A histidine on an exposed loop, with a second histidine right beside it, marked the binding site on molybdopterin-guanine dinucleotide biosynthesis protein B from Sutterellaceae. The site consisted mostly of loops, and an 86-residue minibinder lay across them.

Target sequence: MLVVGFTGHSGSGKTTLIEKVLEALISRDRKVSAIKSSHHGTDIDVPGKDSYRFRQAGAQEVVLVSDQRWALMRETEEPVSLKEILSRLSPVDIVLVEGYKSEENIPHILVHRKDAGLQAPVLTSSVVAVATDDDSLALPEGIAKLDVNNPVAVANFVVSLKANRDHL

Starting binder: GLSGAELSEDSETRRKYDEDKLFEQIDEAYDRKMEQLKEAEENGDSEAEKEAIRQAFKAEVYAKLAQLRALGADELVRRTLVQHGL

The predicted pose of the binder on its target:
Amino acid sequence: MLVVGFTGHSGSGKTTLIEKVLEALISRDRKVSAIKSSHHGTDIDVPGKDSYRFRQAGAQEVVLVSDQRWALMRETEEPVSLKEILSRLSPVDIVLVEGYKSEENIPHILVHRKDAGLQAPVLTSSVVAVATDDDSLALPEGIAKLDVNNPVAVANFVVSLKANRDHL
Amino acid sequence: GLSGAELSEDSETRRKYDEDKLFEQIDEAYDRKMEQLKEAEENGDSEAEKEAIRQAFKAEVYAKLAQLRALGADELVRRTLVQHGL
Repeated sequence: MLVVGFTGHSGSGKTTLIEKVLEALISRDRKVSAIKSSHHGTDIDVPGKDSYRFRQAGAQEVVLVSDQRWALMRETEEPVSLKEILSRLSPVDIVLVEGYKSEENIPHILVHRKDAGLQAPVLTSSVVAVATDDDSLALPEGIAKLDVNNPVAVANFVVSLKANRDHL
Repeated sequence: GLSGAELSEDSETRRKYDEDKLFEQIDEAYDRKMEQLKEAEENGDSEAEKEAIRQAFKAEVYAKLAQLRALGADELVRRTLVQHGL
């Protein structure tokens, strides 16, 4: 199983690129799952719905079940590690991660758009590629430059990476 | 007490989360500055008003960088300063 992170400035279009890369990978018969990390204290459920009411009443876990899918919401007092989240996923070929930029054990693709002007990319040790619209962006040796407007090329790069789940 | 989040109590997991959150807040501060400067330009605001916007951004970033230093993220602090010309 391959786990790949996507990082970048909030206005860089990370989510849109991930969606398009996911579509490209699915079209190649890859089984793909996605993880998104949020730091905004996001409530997953909607005020007024039964699941929200159960959670507000103090339920440790709330499960929603339908004919097509189910969801589990678990209350936590501390952040959940990427390793823990991955251990709960069903086996797939590829997991795409938005966030967890400080996680050193997975390769990251940094999403960059030059219209931000003042933002030089922050290249952590886990960044293996920058998906950018700036042909003139200079990158250190060993970091691939990808076209952020070509999701197929980004998907090609993702499939070229080696499986890395045994590091988690 | 603690619930089914025992695995997330790992001090390394908490540190990585705090670093990521602070970096996100810096990104949001930058976005606010750029939007405010764009509106100031469109409204014909003075250079003094534009400079006040820049100084508010710097103050917010330095406050977040101090928190990153407290987490031991000195390399990330240095890179962030370079990225924003500070």

That histidine, the target's His39, was surrounded by Tyr17, Asp20, Lys21 and Glu24 of the binder's first helix. The binder's third helix met the target loop around Val122. Every structure and binding outcome described here was computed, not measured.

Round 1 put histidine in place of Tyr30, and predicted binding improved over the starting design. Tyrosine had rested against the target's His9, Ala116 and Leu118, hydrogen bonding to the backbone of Ala116 and Leu118. Histidine kept the Ala116 bond and still lay against His9 and Leu118. The smaller ring may have fitted more comfortably between the loops. This variant became the incumbent, the best design so far and the base for further edits.

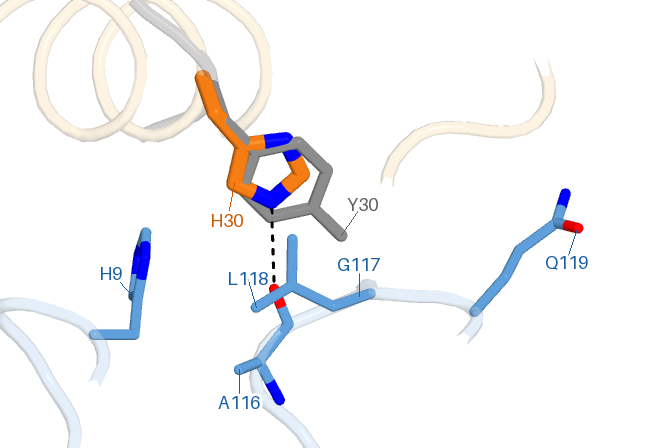
Histidine (orange) in place of Tyr30 (gray), with target His9, Ala116 and Leu118 (blue). In every panel, a dashed line is a polar contact in that particular model; the text counts only contacts that most of the models share.

In round 2, phenylalanine in place of Arg14 made the binder's predicted binding far worse. Arginine had formed a salt bridge with the target's Glu78 and leaned on Pro79. The variant could not be placed reliably on the target, so its contacts were unknown, though an uncharged ring cannot supply a salt bridge.

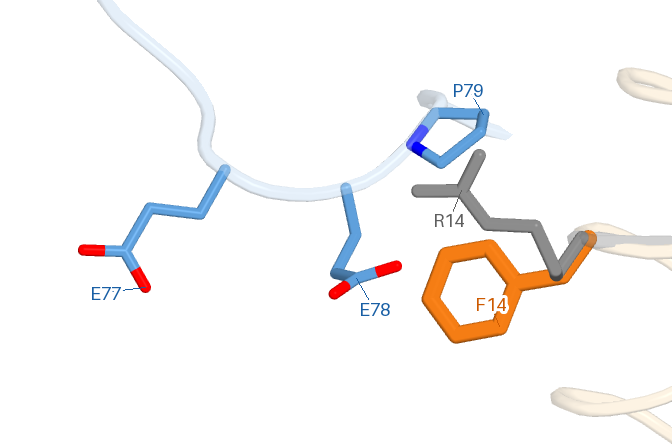
Phenylalanine in place of Arg14, near target Glu78 and Pro79.

Built with tyrosine in place of Lys16, the round 3 variant was predicted to be a much weaker binder than the incumbent. Lysine had lain along the target's Ser102 and paired with Glu103. No dependable complex emerged, and losing that charge pair was a plausible cause.

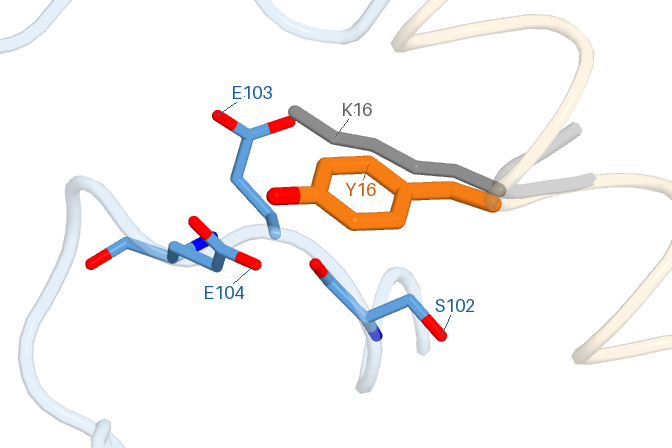
Tyrosine in place of Lys16, beside target Ser102, Glu103 and Glu104.

Asparagine in place of Asp27, in round 4, severely compromised predicted affinity. Aspartate had sat against the target's His9, whereas the variant's position on the target was uncertain. Since the two side chains are nearly the same size, charge or hydrogen bonding probably mattered here.

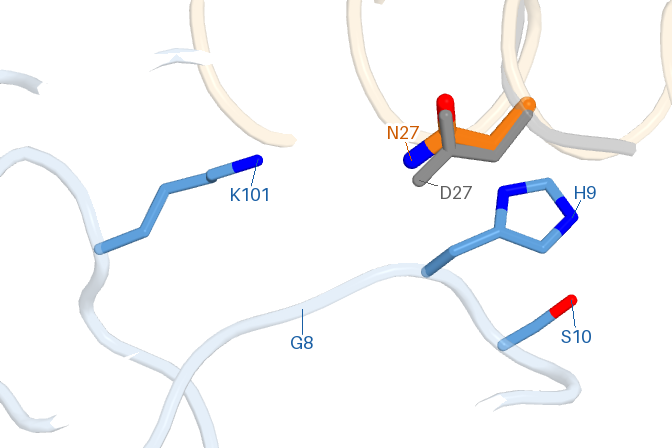
Asparagine in place of Asp27, with target His9, Ser10 and Lys101.

Round 5 assessed glutamine in place of Arg14 with serine in place of His30, and the variant was expected to bind far less strongly than the incumbent. It had no trustworthy bound structure. The edits removed both the charge facing the target's Glu78 and the ring between its His9 and Leu118, so neither could be blamed alone.

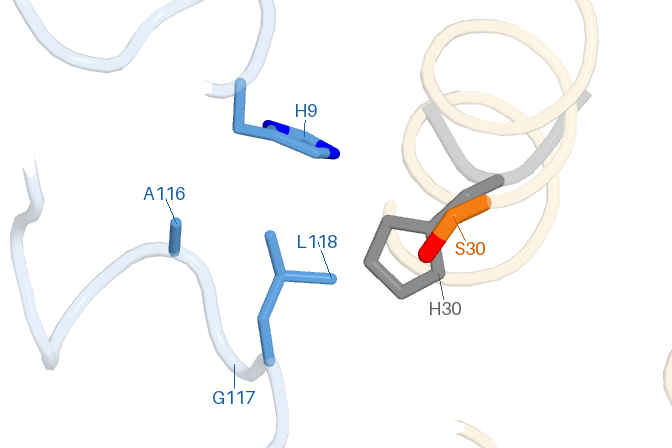
Serine in place of His30, among target His9, Ala116 and Leu118.

In round 6, putting glutamine in place of Arg79 greatly improved the modelled grip on the target. In the incumbent, arginine had touched the target's Val122 and hydrogen bonded to the backbone of Leu123. Glutamine preserved both interactions and also nestled against Leu123. A shorter, neutral side chain perhaps suited this nonpolar stretch while still satisfying its backbone. The edit was carried forward alongside His30.

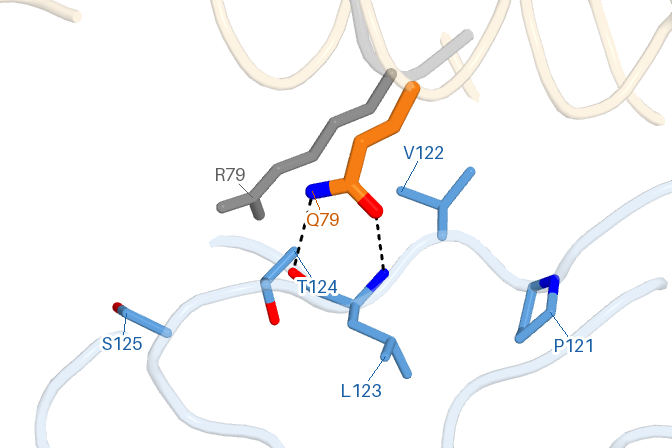
Glutamine in place of Arg79, against target Val122, Leu123 and Thr124.

Carrying aspartate in place of Glu24 and asparagine in place of Gly85, the round 7 binder was about unchanged in predicted binding. Aspartate kept the hydrogen bond to the target's His39, but traded packing there for a salt bridge with Lys101. Asparagine lay against the target's Gln119, which glycine had only grazed. The new contacts brought no clear benefit, and the incumbent stayed.

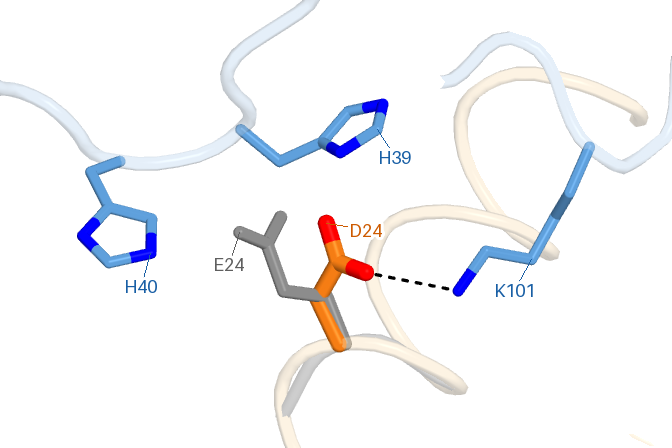
Aspartate in place of Glu24, with target His39, His40 and Lys101.

In round 8, arginine in place of Glu24 and phenylalanine in place of Leu76 made computed binding far worse. Arginine, like glutamate, touched and hydrogen bonded to the target's His39. Phenylalanine reached the target's Thr124, whereas leucine had just brushed Val122. These contacts did not explain the loss, although a positive charge near the target's Lys101 may have been unfavorable.

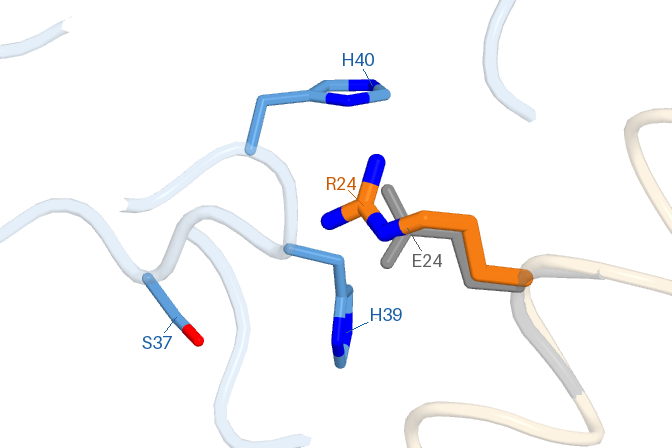
Arginine in place of Glu24, near target Ser37, His39 and His40.

The round 9 variant, with asparagine in place of Gln79 and leucine in place of Gln83, was predicted to be much the weaker binder. Asparagine lost the backbone hydrogen bond and packing at the target's Leu123, and leucine lost the same at Ala120. New contacts from the binder's Met34 to target Gly117, and from its Val82 to target Val122, did not compensate. Asparagine was probably too short, and leucine's side chain cannot hydrogen bond, but their effects were not separated.

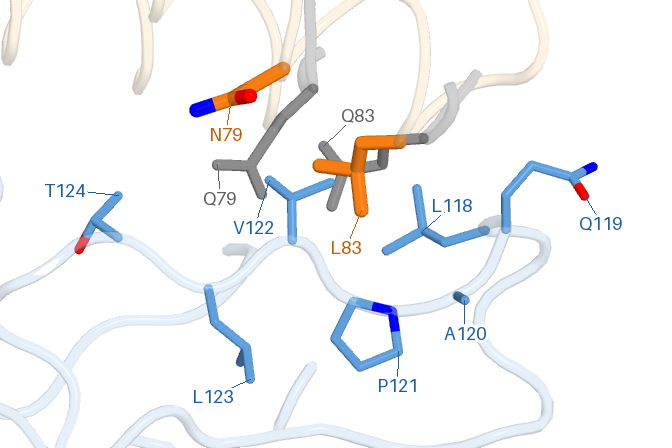
Asparagine in place of Gln79 and leucine in place of Gln83, along target Leu118 to Thr124.

Arginine in place of Lys21 with isoleucine in place of Glu24, in round 10, sharply reduced expected affinity. Both original residues had touched the target's His39, and glutamate had made a hydrogen bond that isoleucine's side chain cannot offer. With no credible complex for the variant, the cause remained uncertain.

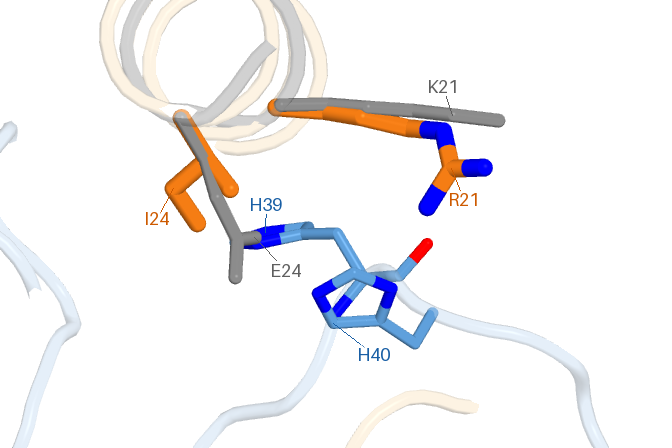
Arginine in place of Lys21 and isoleucine in place of Glu24, by target His39 and His40.

Round 11 assessed tryptophan in place of Phe23, which was predicted to bind less strongly than the incumbent. Either ring rested on the target's Lys101, but the binder's Gln79 no longer packed against target Leu123. The bulkier ring may have disturbed the seating of the third helix.

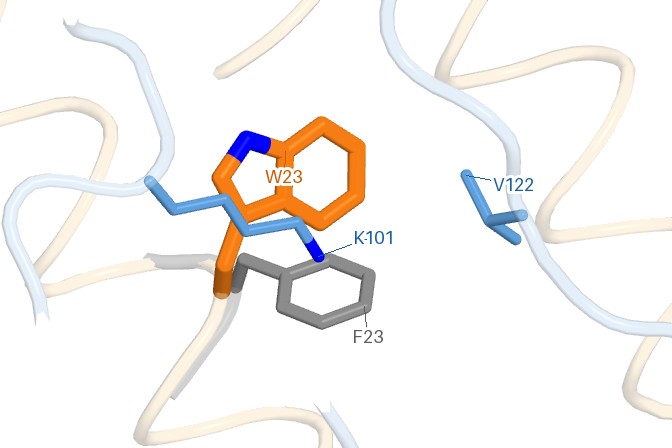
Tryptophan in place of Phe23, with target Lys101 and Val122.

In round 12, aspartate in place of Glu24, on its own, left the modelled grip about the same. Again the hydrogen bond to the target's His39 survived, and a salt bridge to Lys101 replaced the packing. Either acid evidently served, and the incumbent kept glutamate.

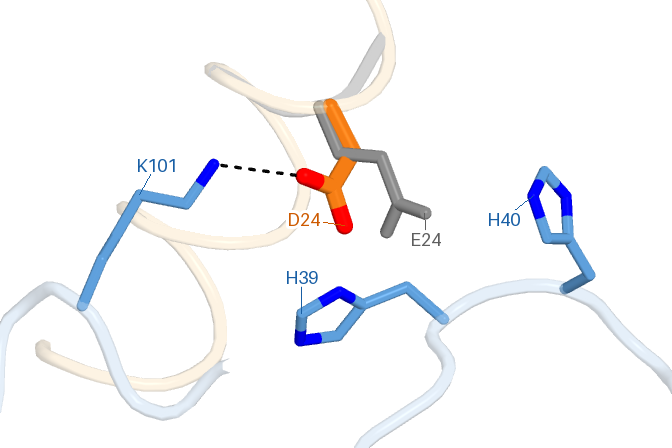
Aspartate in place of Glu24, beside target His39, His40 and Lys101.

Carrying asparagine in place of Asp27 and leucine in place of Gln83, the round 13 binder was badly impaired in predicted binding. The original side chains had hydrogen bonded to the target's His9 and the Ala120 backbone, respectively, and the variant found no convincing placement. Asparagine alone had been very damaging in round 4, so this said little about leucine.

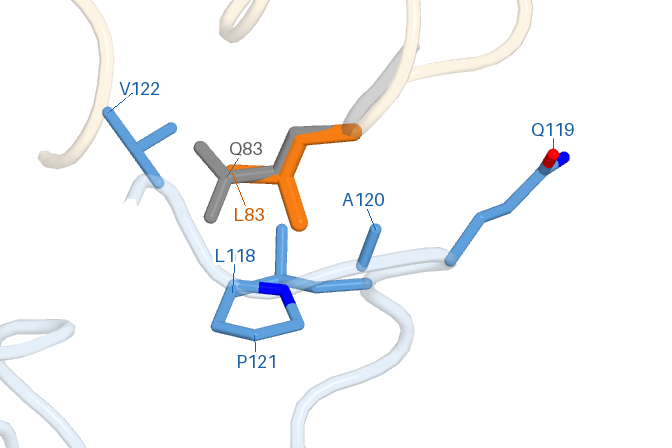
Leucine in place of Gln83, near target Leu118, Ala120 and Val122.

In round 14, threonine in place of Glu19 made little difference to computed binding. Glutamate had hydrogen bonded to the target's Ser102, which threonine scarcely reached. That bond therefore seemed dispensable, though the edit was not kept.

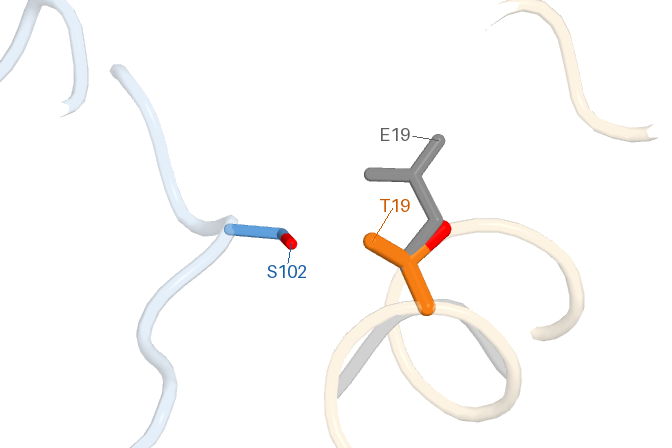
Threonine in place of Glu19, next to target Ser102.

Built with arginine in place of Asp10 and isoleucine in place of Glu19, the round 15 variant was predicted to be the stronger binder. Aspartate had made no consistent contact, while arginine skimmed the target's Glu78. Isoleucine gave up the bond to target Ser102, and the binder's Glu24 gained packing against target His40. Shedding negative charge may have helped near the acidic Glu78 and Glu103 of the target, but such faint direct contacts established no cause. Both edits entered the incumbent.

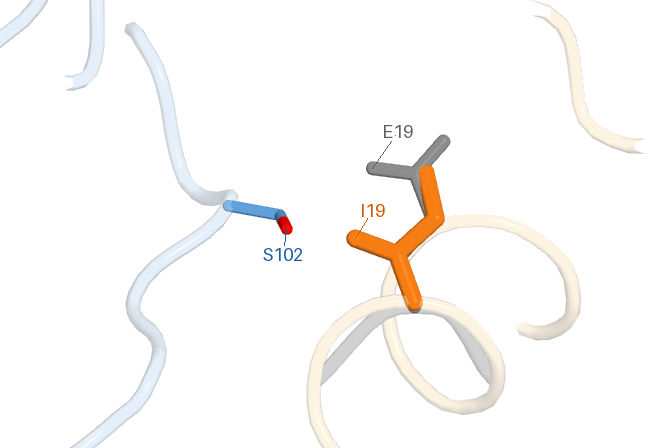
Isoleucine in place of Glu19, next to target Ser102.

Tyrosine in place of Arg14 with serine in place of Lys16, in round 16, lowered predicted affinity. Tyrosine lay against the target's Glu78 and Pro79, and serine made a backbone hydrogen bond with its Ser102, but the salt bridges to Glu78 and Glu103 were gone. Among other shifts, the binder's Glu9 paired with target Lys83, while its Glu24 let go of target His40. The new contacts may have partly offset the lost charge pairs.

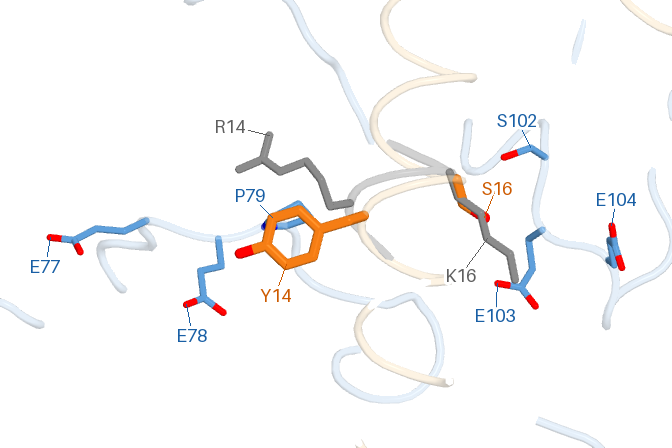
Tyrosine in place of Arg14 and serine in place of Lys16, with target Glu78, Pro79, Ser102 and Glu103.

Round 17 assessed tyrosine in place of Arg10 with glutamine in place of Asp27, and the variant was expected to bind far less strongly than the incumbent. Tyrosine settled against the target's Glu78, and glutamine still met its His9. Elsewhere, the binder's Glu24 lost its bond to the target's His39 backbone, and its His30 and Leu76 lost their packing on target His9 and Thr124, respectively. Removing the acid at position 27 echoed round 4, though tyrosine may also have contributed.

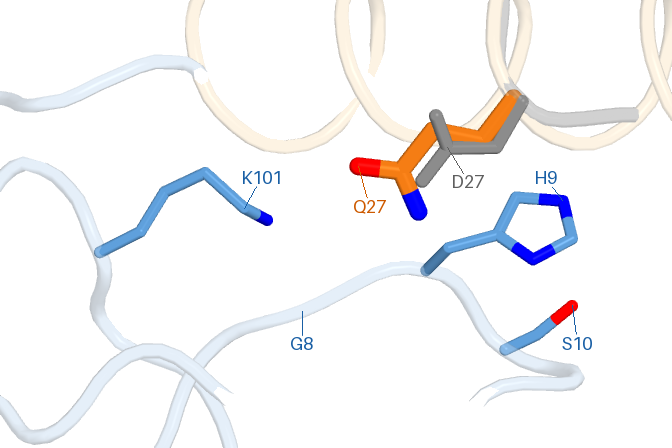
Glutamine in place of Asp27, with target His9, Ser10 and Lys101.

The best design overall was that of round 15, which differed from the start by Arg10, Ile19, His30 and Gln79. It was predicted to bind far better than the starting design, with a confidently modelled interface.

Final binder: GLSGAELSERSETRRKYDIDKLFEQIDEAHDRKMEQLKEAEENGDSEAEKEAIRQAFKAEVYAKLAQLRALGADELVRQTLVQHGL

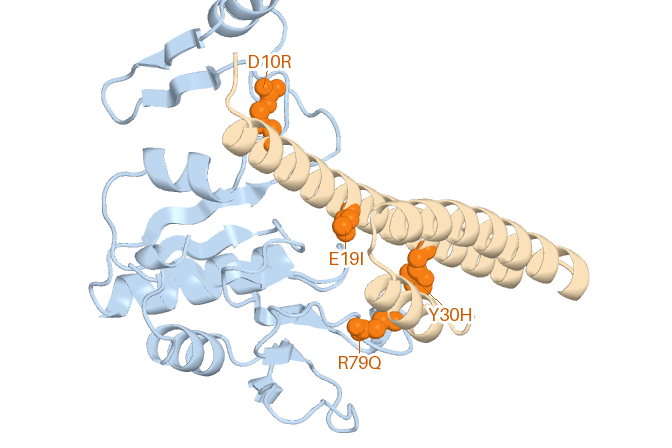
The final complex, with the target pale blue, the binder pale orange and the side chains that differ from the start as orange spheres.

The predictions favored a first helix matched to the target's polar loops. Binder Arg14 and Lys16 supplied positive charges for target Glu78 and Glu103. Either acid at binder position 24 served target His39, while Asp27 and His30 suited target His9. The binder's Asp20, bonded to target Lys101 and Ser102, was never varied, nor was its Tyr17, so their importance remained untested. On the third helix, the favored design had glutamines at 79 and 83, long enough to lie on nonpolar target side chains while hydrogen bonding to the loop's backbone. Binder position 19 tolerated change. The predictions argued against removing the charges at 14, 16 or 27 and against enlarging Phe23. On the weaker evidence of paired edits, they also disfavored a basic or nonpolar residue at 24 and the loss of the glutamines' hold on the target backbone.